# Single-residue replacements in a minibinder for CheW

The target was CheW, a chemotaxis protein from a Leptospiraceae bacterium.

Target sequence: MTRSQYLTFHLGSEDYGIEILNVKEIIQYSGVTNVPRTPDYVLGVINLRGNVVPVLDLLNLFGEDHIRQTKRTCIIIVEIEDAGEAMQAGLIVDEVDEVIGLGPDEIEKAPSFGSGTRTRFIKAMGKLGERFIILLDLTRIIAPDELHVFKDEGGGD

The site comprised strand residues of the target, including Gln5, Leu7, Lys24 to Gln28, Cys74 and Val96 to Val99, together with helical Ile20 and Leu21 and loop residues Thr2 and Val23.

Starting binder, 68 residues: SAEMERELAALADRLAQEVPLGADIDAAYASFRKELLGKGVTEKEFEDFFTLFKARYKQKQLREFKNQ

In silico complex, binder last:
């Protein structure tokens, strides 16, 4: 059994993980361009080598206040394929941590709990010693309907 | 095989150390895939190799990022 590889990071009071295959790069937060009439969790956009990439505030998406920015704040650039199209987004986080491997015995199905907004974005829970790591479902986070506007902004096509 | 897995893991580690920071490692996917499949590596073995290579390279990037 091949261990799955995750990039872990701190966000609010908890530790999260996303699959390394979806990570393109990690950059230091240095601001975004605000875009009017986007959902509140869209902090703004950045220009990444000529591409417009939305930056998502995961705490706000999860139903909390916006992330507080510090010198350690960074953006994790992720990419998924949805319906044959590549979709990129930046995830603003408090601090990146490490790359870890988790085997099947270290991953549990996400527990059922109430109507919490965060729950629908959780794929599973990881256990690494005494640490619990919330494993996120990137496809649900980068929801195509609300973020499709950023895919059609180039060239006027 | 277990021997092939060990060889590919060692290759992944070595390449991650050798590839300079700032390189576009995703652009190398097709080239590595063509070469390794041509040498008899299975598609699953290649995917596991590239995943491990990417993970090690990201670890190196992370260390550099934290040293800023």
């Amino acid at each position: 059994m091949t261990r799955s590889q995750y990039l872990t990071f701190h966000l609010g009071s908890e530790d999260y993980g996303i699959e390394i295959l979806n990570v393109k790069e990690i950059i230091q937060y240095s601001g975004v361009t605000n875009v009017p009439r986007t959902p509140d969790y869209v902090l703004g956009v950045i220009n990444l080598r000529g591409n417009v990439v939305p930056v998502l505030d995961l705490l706000n998406l999860f139903g909390e206040d916006h992330i507080r920015q510090t010198k350690r704040t960074c953006i994790i650039i992720v990419e998924i394929e949805d319906a044959g199209e590549a979709m990129q987004a930046g995830l603003i986080v408090d601090e990146v941590d490490e790359v870890i491997g988790l085997g099947p015995d270290e991953i549990e199905k996400a527990p059922s709990f109430g109507s919490g907004t965060r729950t629908r974005f959780i794929k599973a829970m990881g256990k690494l010693g005494e640490r619990f790591i919330i494993l996120l479902d990137l496809t649900r986070i980068i929801a195509p309907d609300e973020l499709h506007v950023f895919k059609d902004e180039g060239g006027g096509d | 095989s277990a021997e092939m897995e060990r060889e590919l893991a060692a290759l992944a580690d070595r390449l991650a150390q050798e590839v300079p920071l700032g390189a576009d490692i995703d652009a190398a996917y097709a080239s590595f895939r063509k070469e390794l499949l041509g040498k008899g590596v299975t598609e699953k073995e290649f995917e596991d190799f590239f995943t491990l290579f990417k993970a090690r390279y990201k670890q190196k990037q992370l260390r550099e990022f934290k040293n800023q």

All structures and binding outcomes were computed rather than measured. Each candidate carried one replacement in the binder and was compared with the baseline, the best design up to that point. The starting design had no reliably predicted binding pose.

## Asp26 to Glu

Replacing Asp26 with Glu left predicted affinity about level. Lengthening this acidic side chain in the binder's second helix produced no dependable pose, and the starting design remained the baseline.

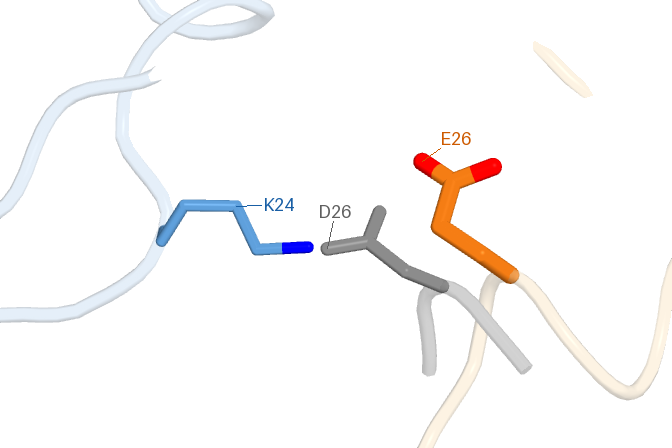
Asp26 to Glu near target Lys24, with the old side chain gray, the new one orange and target residues blue. Each close-up shows one of several predicted models, with close polar atoms joined by dashes; some don't hold up in repeat predictions, and the text doesn't count them.

## Gly22 to Asp

Modelling Gly22 to Asp suggested far better binding, and this candidate became the baseline. A defined pose emerged, although Asp22, in a binder loop, made no persistent target contact. The effect was presumably indirect, perhaps through restricting a loop that glycine had left flexible.

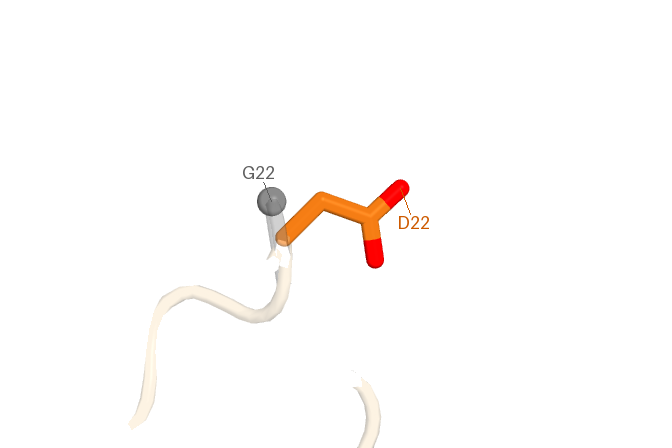
Gly22 to Asp, with no target residue close enough to draw.

## Gln59 to Glu

With Gln59 changed to Glu, the predicted interaction was severely undermined. In the binder's third helix, Gln59 had rested against target Val99 and hydrogen-bonded to its backbone. Glutamate gave no reliable pose, possibly because it lacked the amide donor and brought negative charge near target Glu98.

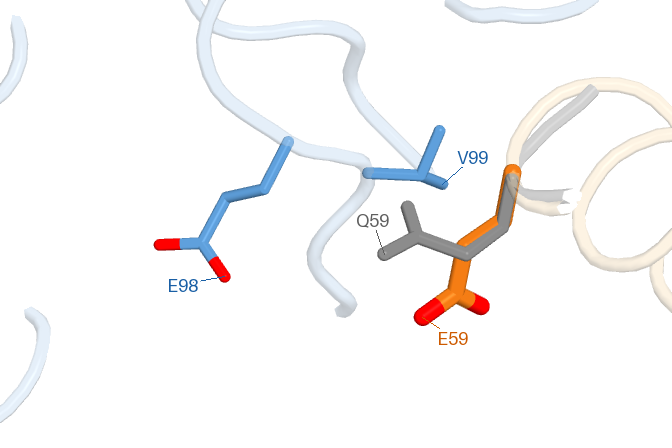
Gln59 to Glu beside target Glu98 and Val99.

## Asp26 to Pro

Asp26 to Pro was predicted to be a major setback. In the baseline, Asp26 formed a salt bridge with target Lys24; with proline, the pose became uncertain. Proline removed the charge and may also have distorted the second helix.

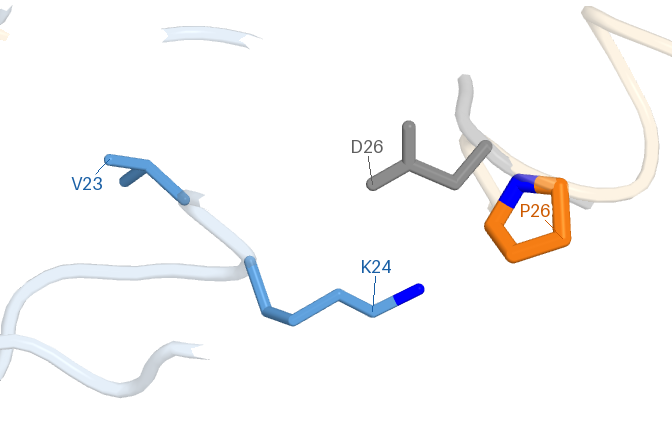
Asp26 to Pro, overlaid on the earlier design's pose, near target Val23 and Lys24.

## Asp26 to Tyr

For Asp26 to Tyr, the computed verdict was far worse. A bulky, neutral ring could not reproduce the salt bridge to target Lys24, and no dependable pose remained.

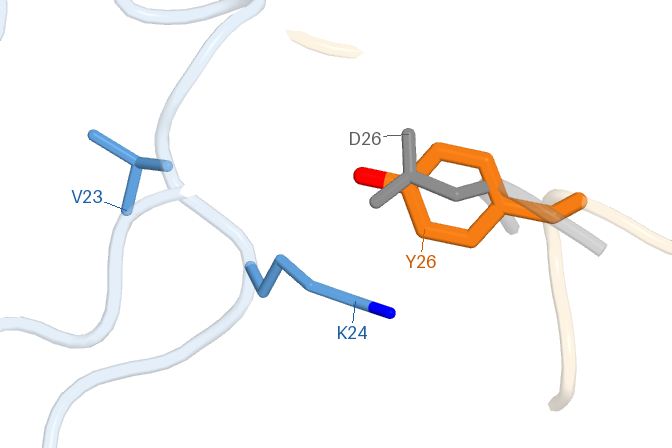
Asp26 to Tyr near target Val23 and Lys24.

## Asp26 to Glu, with Asp22 present

On this baseline, Asp26 to Glu brought a large loss in predicted affinity. The pose became unreliable even though the charge was preserved, suggesting that pairing with target Lys24 also depended on aspartate's shorter reach. The same replacement had been neutral when there was no settled pose to lose.

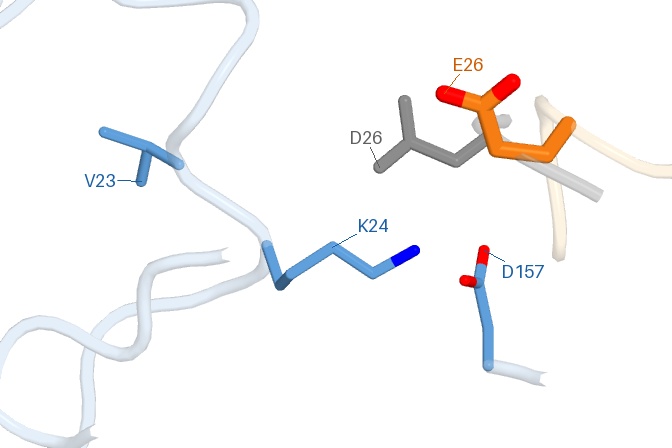
Asp26 to Glu near target Val23, Lys24 and Asp157.

## Thr51 to Ile

Modelling Thr51 to Ile suggested poorer binding. Both residues lay against target Gln5 and Leu21 from the third helix, so the contacts did not explain the decline. A small, polar side chain may have better suited this partly polar spot.

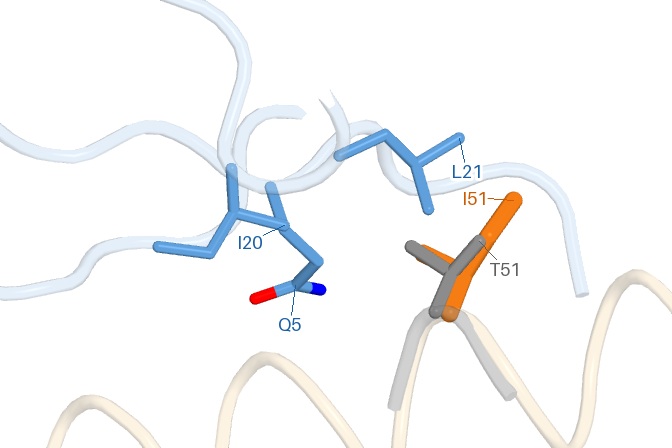
Thr51 to Ile among target Gln5, Ile20 and Leu21.

## Lys58 to Arg

Changing Lys58 to Arg greatly weakened the modelled interaction. Arginine kept lysine's contact with target Ile20 and its hydrogen bond to the Lys24 backbone, adding packing and a backbone bond at Val23.

Elsewhere, binder Leu62 gained target Leu7 and Ile26, and binder Lys66 formed a salt bridge with Asp97. However, binder Lys54 lost its bond to the Ile20 backbone, and binder Phe65 left Ile26. The larger guanidinium group may have shifted the helix at a cost that outweighed the new contacts.

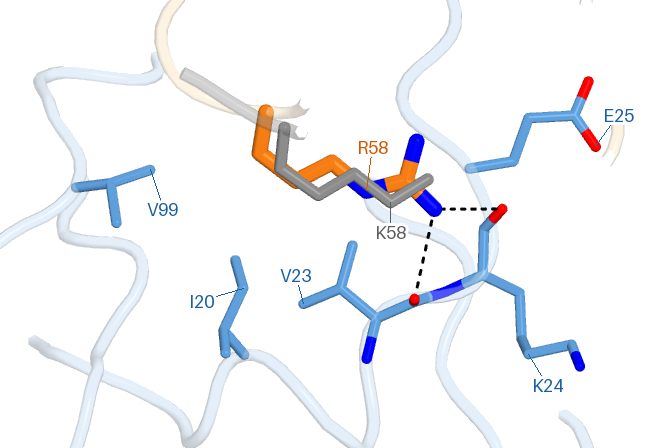
Lys58 to Arg near target Ile20, Val23 and Lys24.

## Lys54 to Leu

Lys54 to Leu was a predicted step backward. From the third helix, lysine had lain against target Ile20 and Leu21 and hydrogen-bonded to the backbones of both and of Val23. Leucine, with no side-chain donor, kept only the Leu21 packing, and the salt bridge from binder Asp26 to target Lys24 also disappeared.

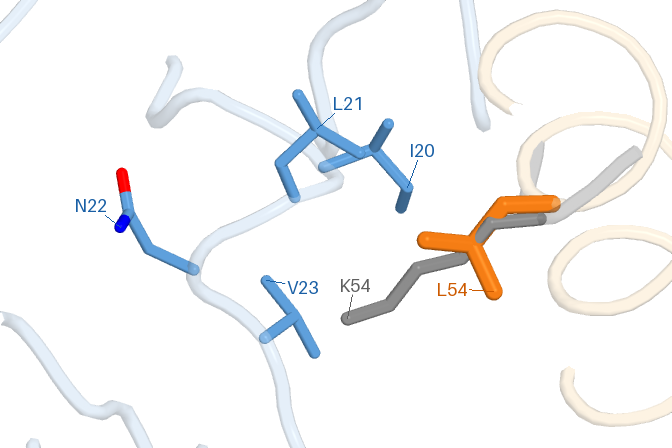
Lys54 to Leu beside target Ile20, Leu21 and Val23.

## Leu62 to Phe

The prediction for Leu62 to Phe was much worse. Leucine, in the third helix, had nestled against target Val96 and Glu98. Phenylalanine yielded no trustworthy pose, probably because its ring was too large for the space.

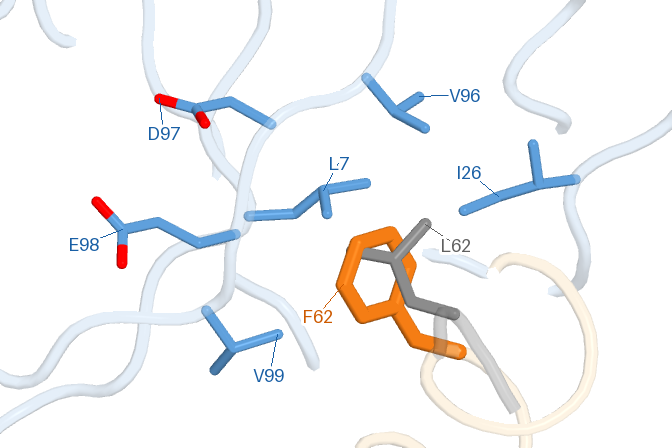
Leu62 to Phe near target Leu7, Ile26, Val96 and Glu98.

## Tyr29 to Arg

Tyr29 to Arg produced a gain in predicted affinity and was carried forward. Tyrosine, in the second helix, had made no lasting target contact, and arginine only grazed target Leu21. So slight a contact hardly explained the gain; positive charge may have complemented the target's overall acidity.

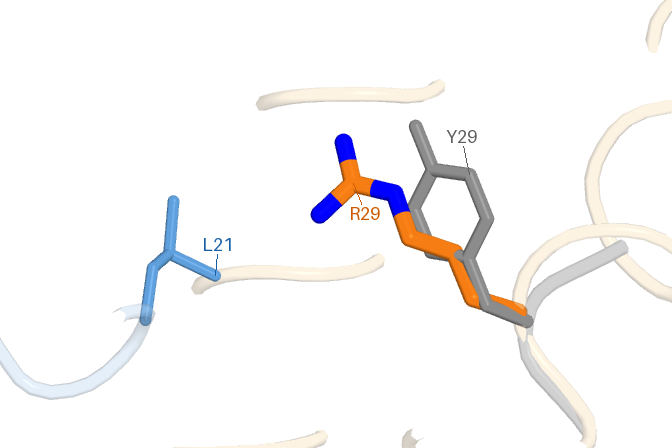
Tyr29 to Arg near target Leu21.

## Gln59 to Asp

Calculations on Gln59 to Asp pointed to weaker binding. Aspartate still touched target Val99 but lost the backbone hydrogen bond, while binder Glu5 picked up a contact with target Met1. As with glutamate, an acid appeared to be a poor substitute for the neutral amide.

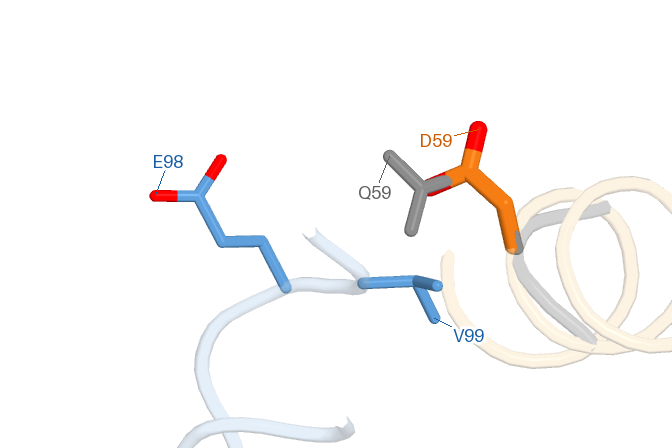
Gln59 to Asp beside target Glu98 and Val99.

## Phe50 to Leu

Phe50 to Leu sharply undermined the predicted interaction. The smaller residue lost the ring's contact with target Leu21. Binder Lys54, one turn along the third helix, also lost its packing against Ile20 and its bonds to the Ile20 and Leu21 backbones, suggesting that the ring had steadied this whole patch.

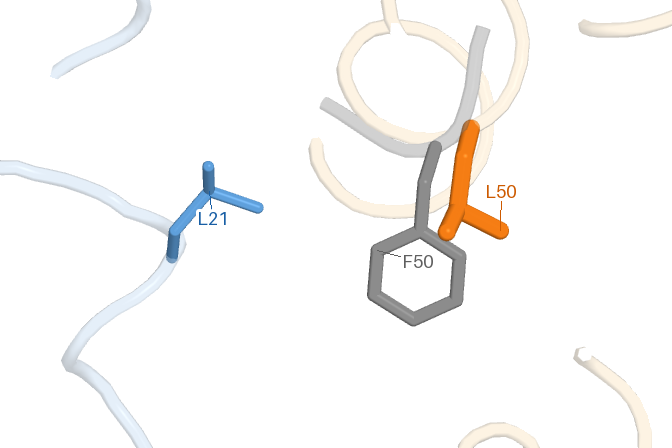
Phe50 to Leu near target Leu21.

## Arg29 to Glu

Arg29 to Glu was computed to be a substantial setback. The glancing contact with target Leu21 vanished, as did binder Phe50's packing there, although binder Lys58 gained target Val23. The predicted order of arginine, tyrosine, then glutamate was consistent with a preference for positive charge.

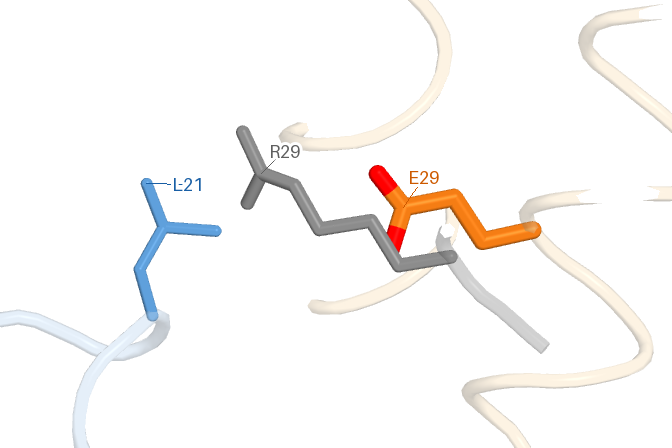
Arg29 to Glu near target Leu21.

## Asp48 to Asn

For Asp48 to Asn, the prediction was essentially no difference, and the baseline was kept. Neither residue engaged the target consistently from this third-helix position, so the charge seemed dispensable.

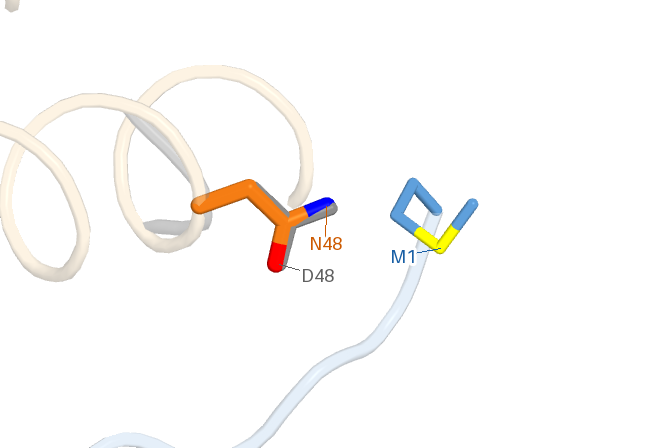
Asp48 to Asn near target Met1.

## Leu62 to Ile

Leu62 to Ile gave near parity in predicted affinity and was not adopted. Packing moved from target Val96 and Glu98 to Leu7 and Ile26. Binder Lys66 traded its packing against Asp97 for salt bridges with target Glu95 and Asp97. An aliphatic residue of the same size apparently found an equivalent fit.

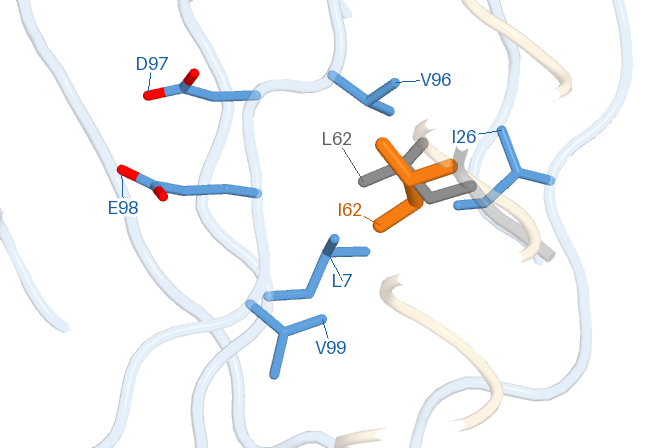
Leu62 to Ile among target Leu7, Ile26, Val96 and Glu98.

## Lys54 to Tyr

Modelling Lys54 to Tyr indicated better binding, and this candidate became the baseline. Tyrosine gave up the bonds to the target's Ile20 and Leu21 backbones but still packed against both residues and hydrogen-bonded to the Val23 backbone. Unlike leucine, it combined a broad nonpolar face with a polar tip, which plausibly suited this patch.

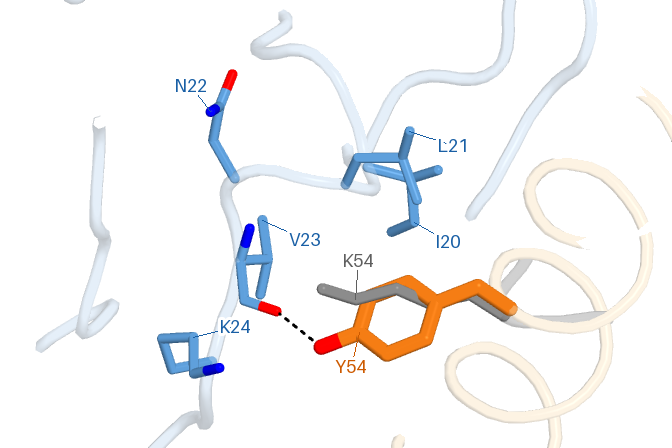
Lys54 to Tyr beside target Ile20, Leu21 and Val23.

## Ala55 to Val

With Ala55 changed to Val, the modelled interaction was greatly weakened. Both residues touched target Gln5, but three neighbours in the third helix lost contacts: Asp48 its hydrogen bond to target Thr2, Phe50 its packing on Leu21, and Thr51 its packing on Gln5. The branched side chain may have wedged the helix away.

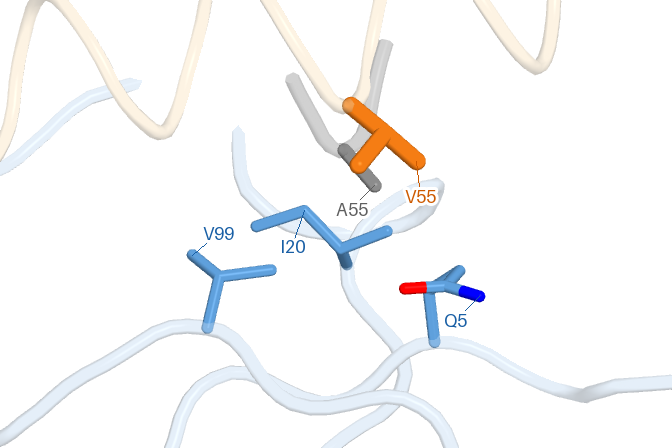
Ala55 to Val near target Gln5, Ile20 and Val99.

## The resulting design

The best design combined Gly22 to Asp, Tyr29 to Arg and Lys54 to Tyr. It had a well-defined modelled interface and was predicted to bind far better than the starting design.

Final sequence: SAEMERELAALADRLAQEVPLDADIDAARASFRKELLGKGVTEKEFEDFFTLFYARYKQKQLREFKNQ

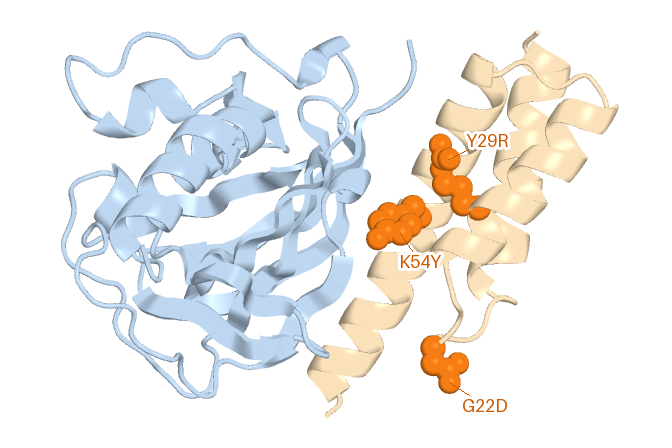
The final complex, with the target pale blue, the binder pale orange and side chains differing from the start as orange spheres.

## What the predictions favored

The binder's third helix carried the interface. Around target Ile20 and Leu21, the predictions favored Phe50 and, at position 54, an aromatic ring with a hydrogen-bonding tip. Small Thr51 and Ala55 suited target Gln5, lysine at 58 suited the Lys24 backbone, and neutral Gln59 suited Val99. Position 62 accepted leucine or isoleucine.

Two untested binder residues completed the helix's contacts: Phe65 lay against target Ile26, Ile27, Gln28, Cys74 and Val96, and Lys66 bonded to the Val96 and Asp97 backbones. Binder Asp48 reached target Thr2 in the final model, although asparagine had been tolerated earlier.

Outside that helix, the predictions favored Asp22, Arg29 and Asp26, though the last one's salt bridge was not evident in the final model. They disfavored added bulk at 51, 55, 58 and 62, leucine at 50 or 54, and acids at 29 or 59.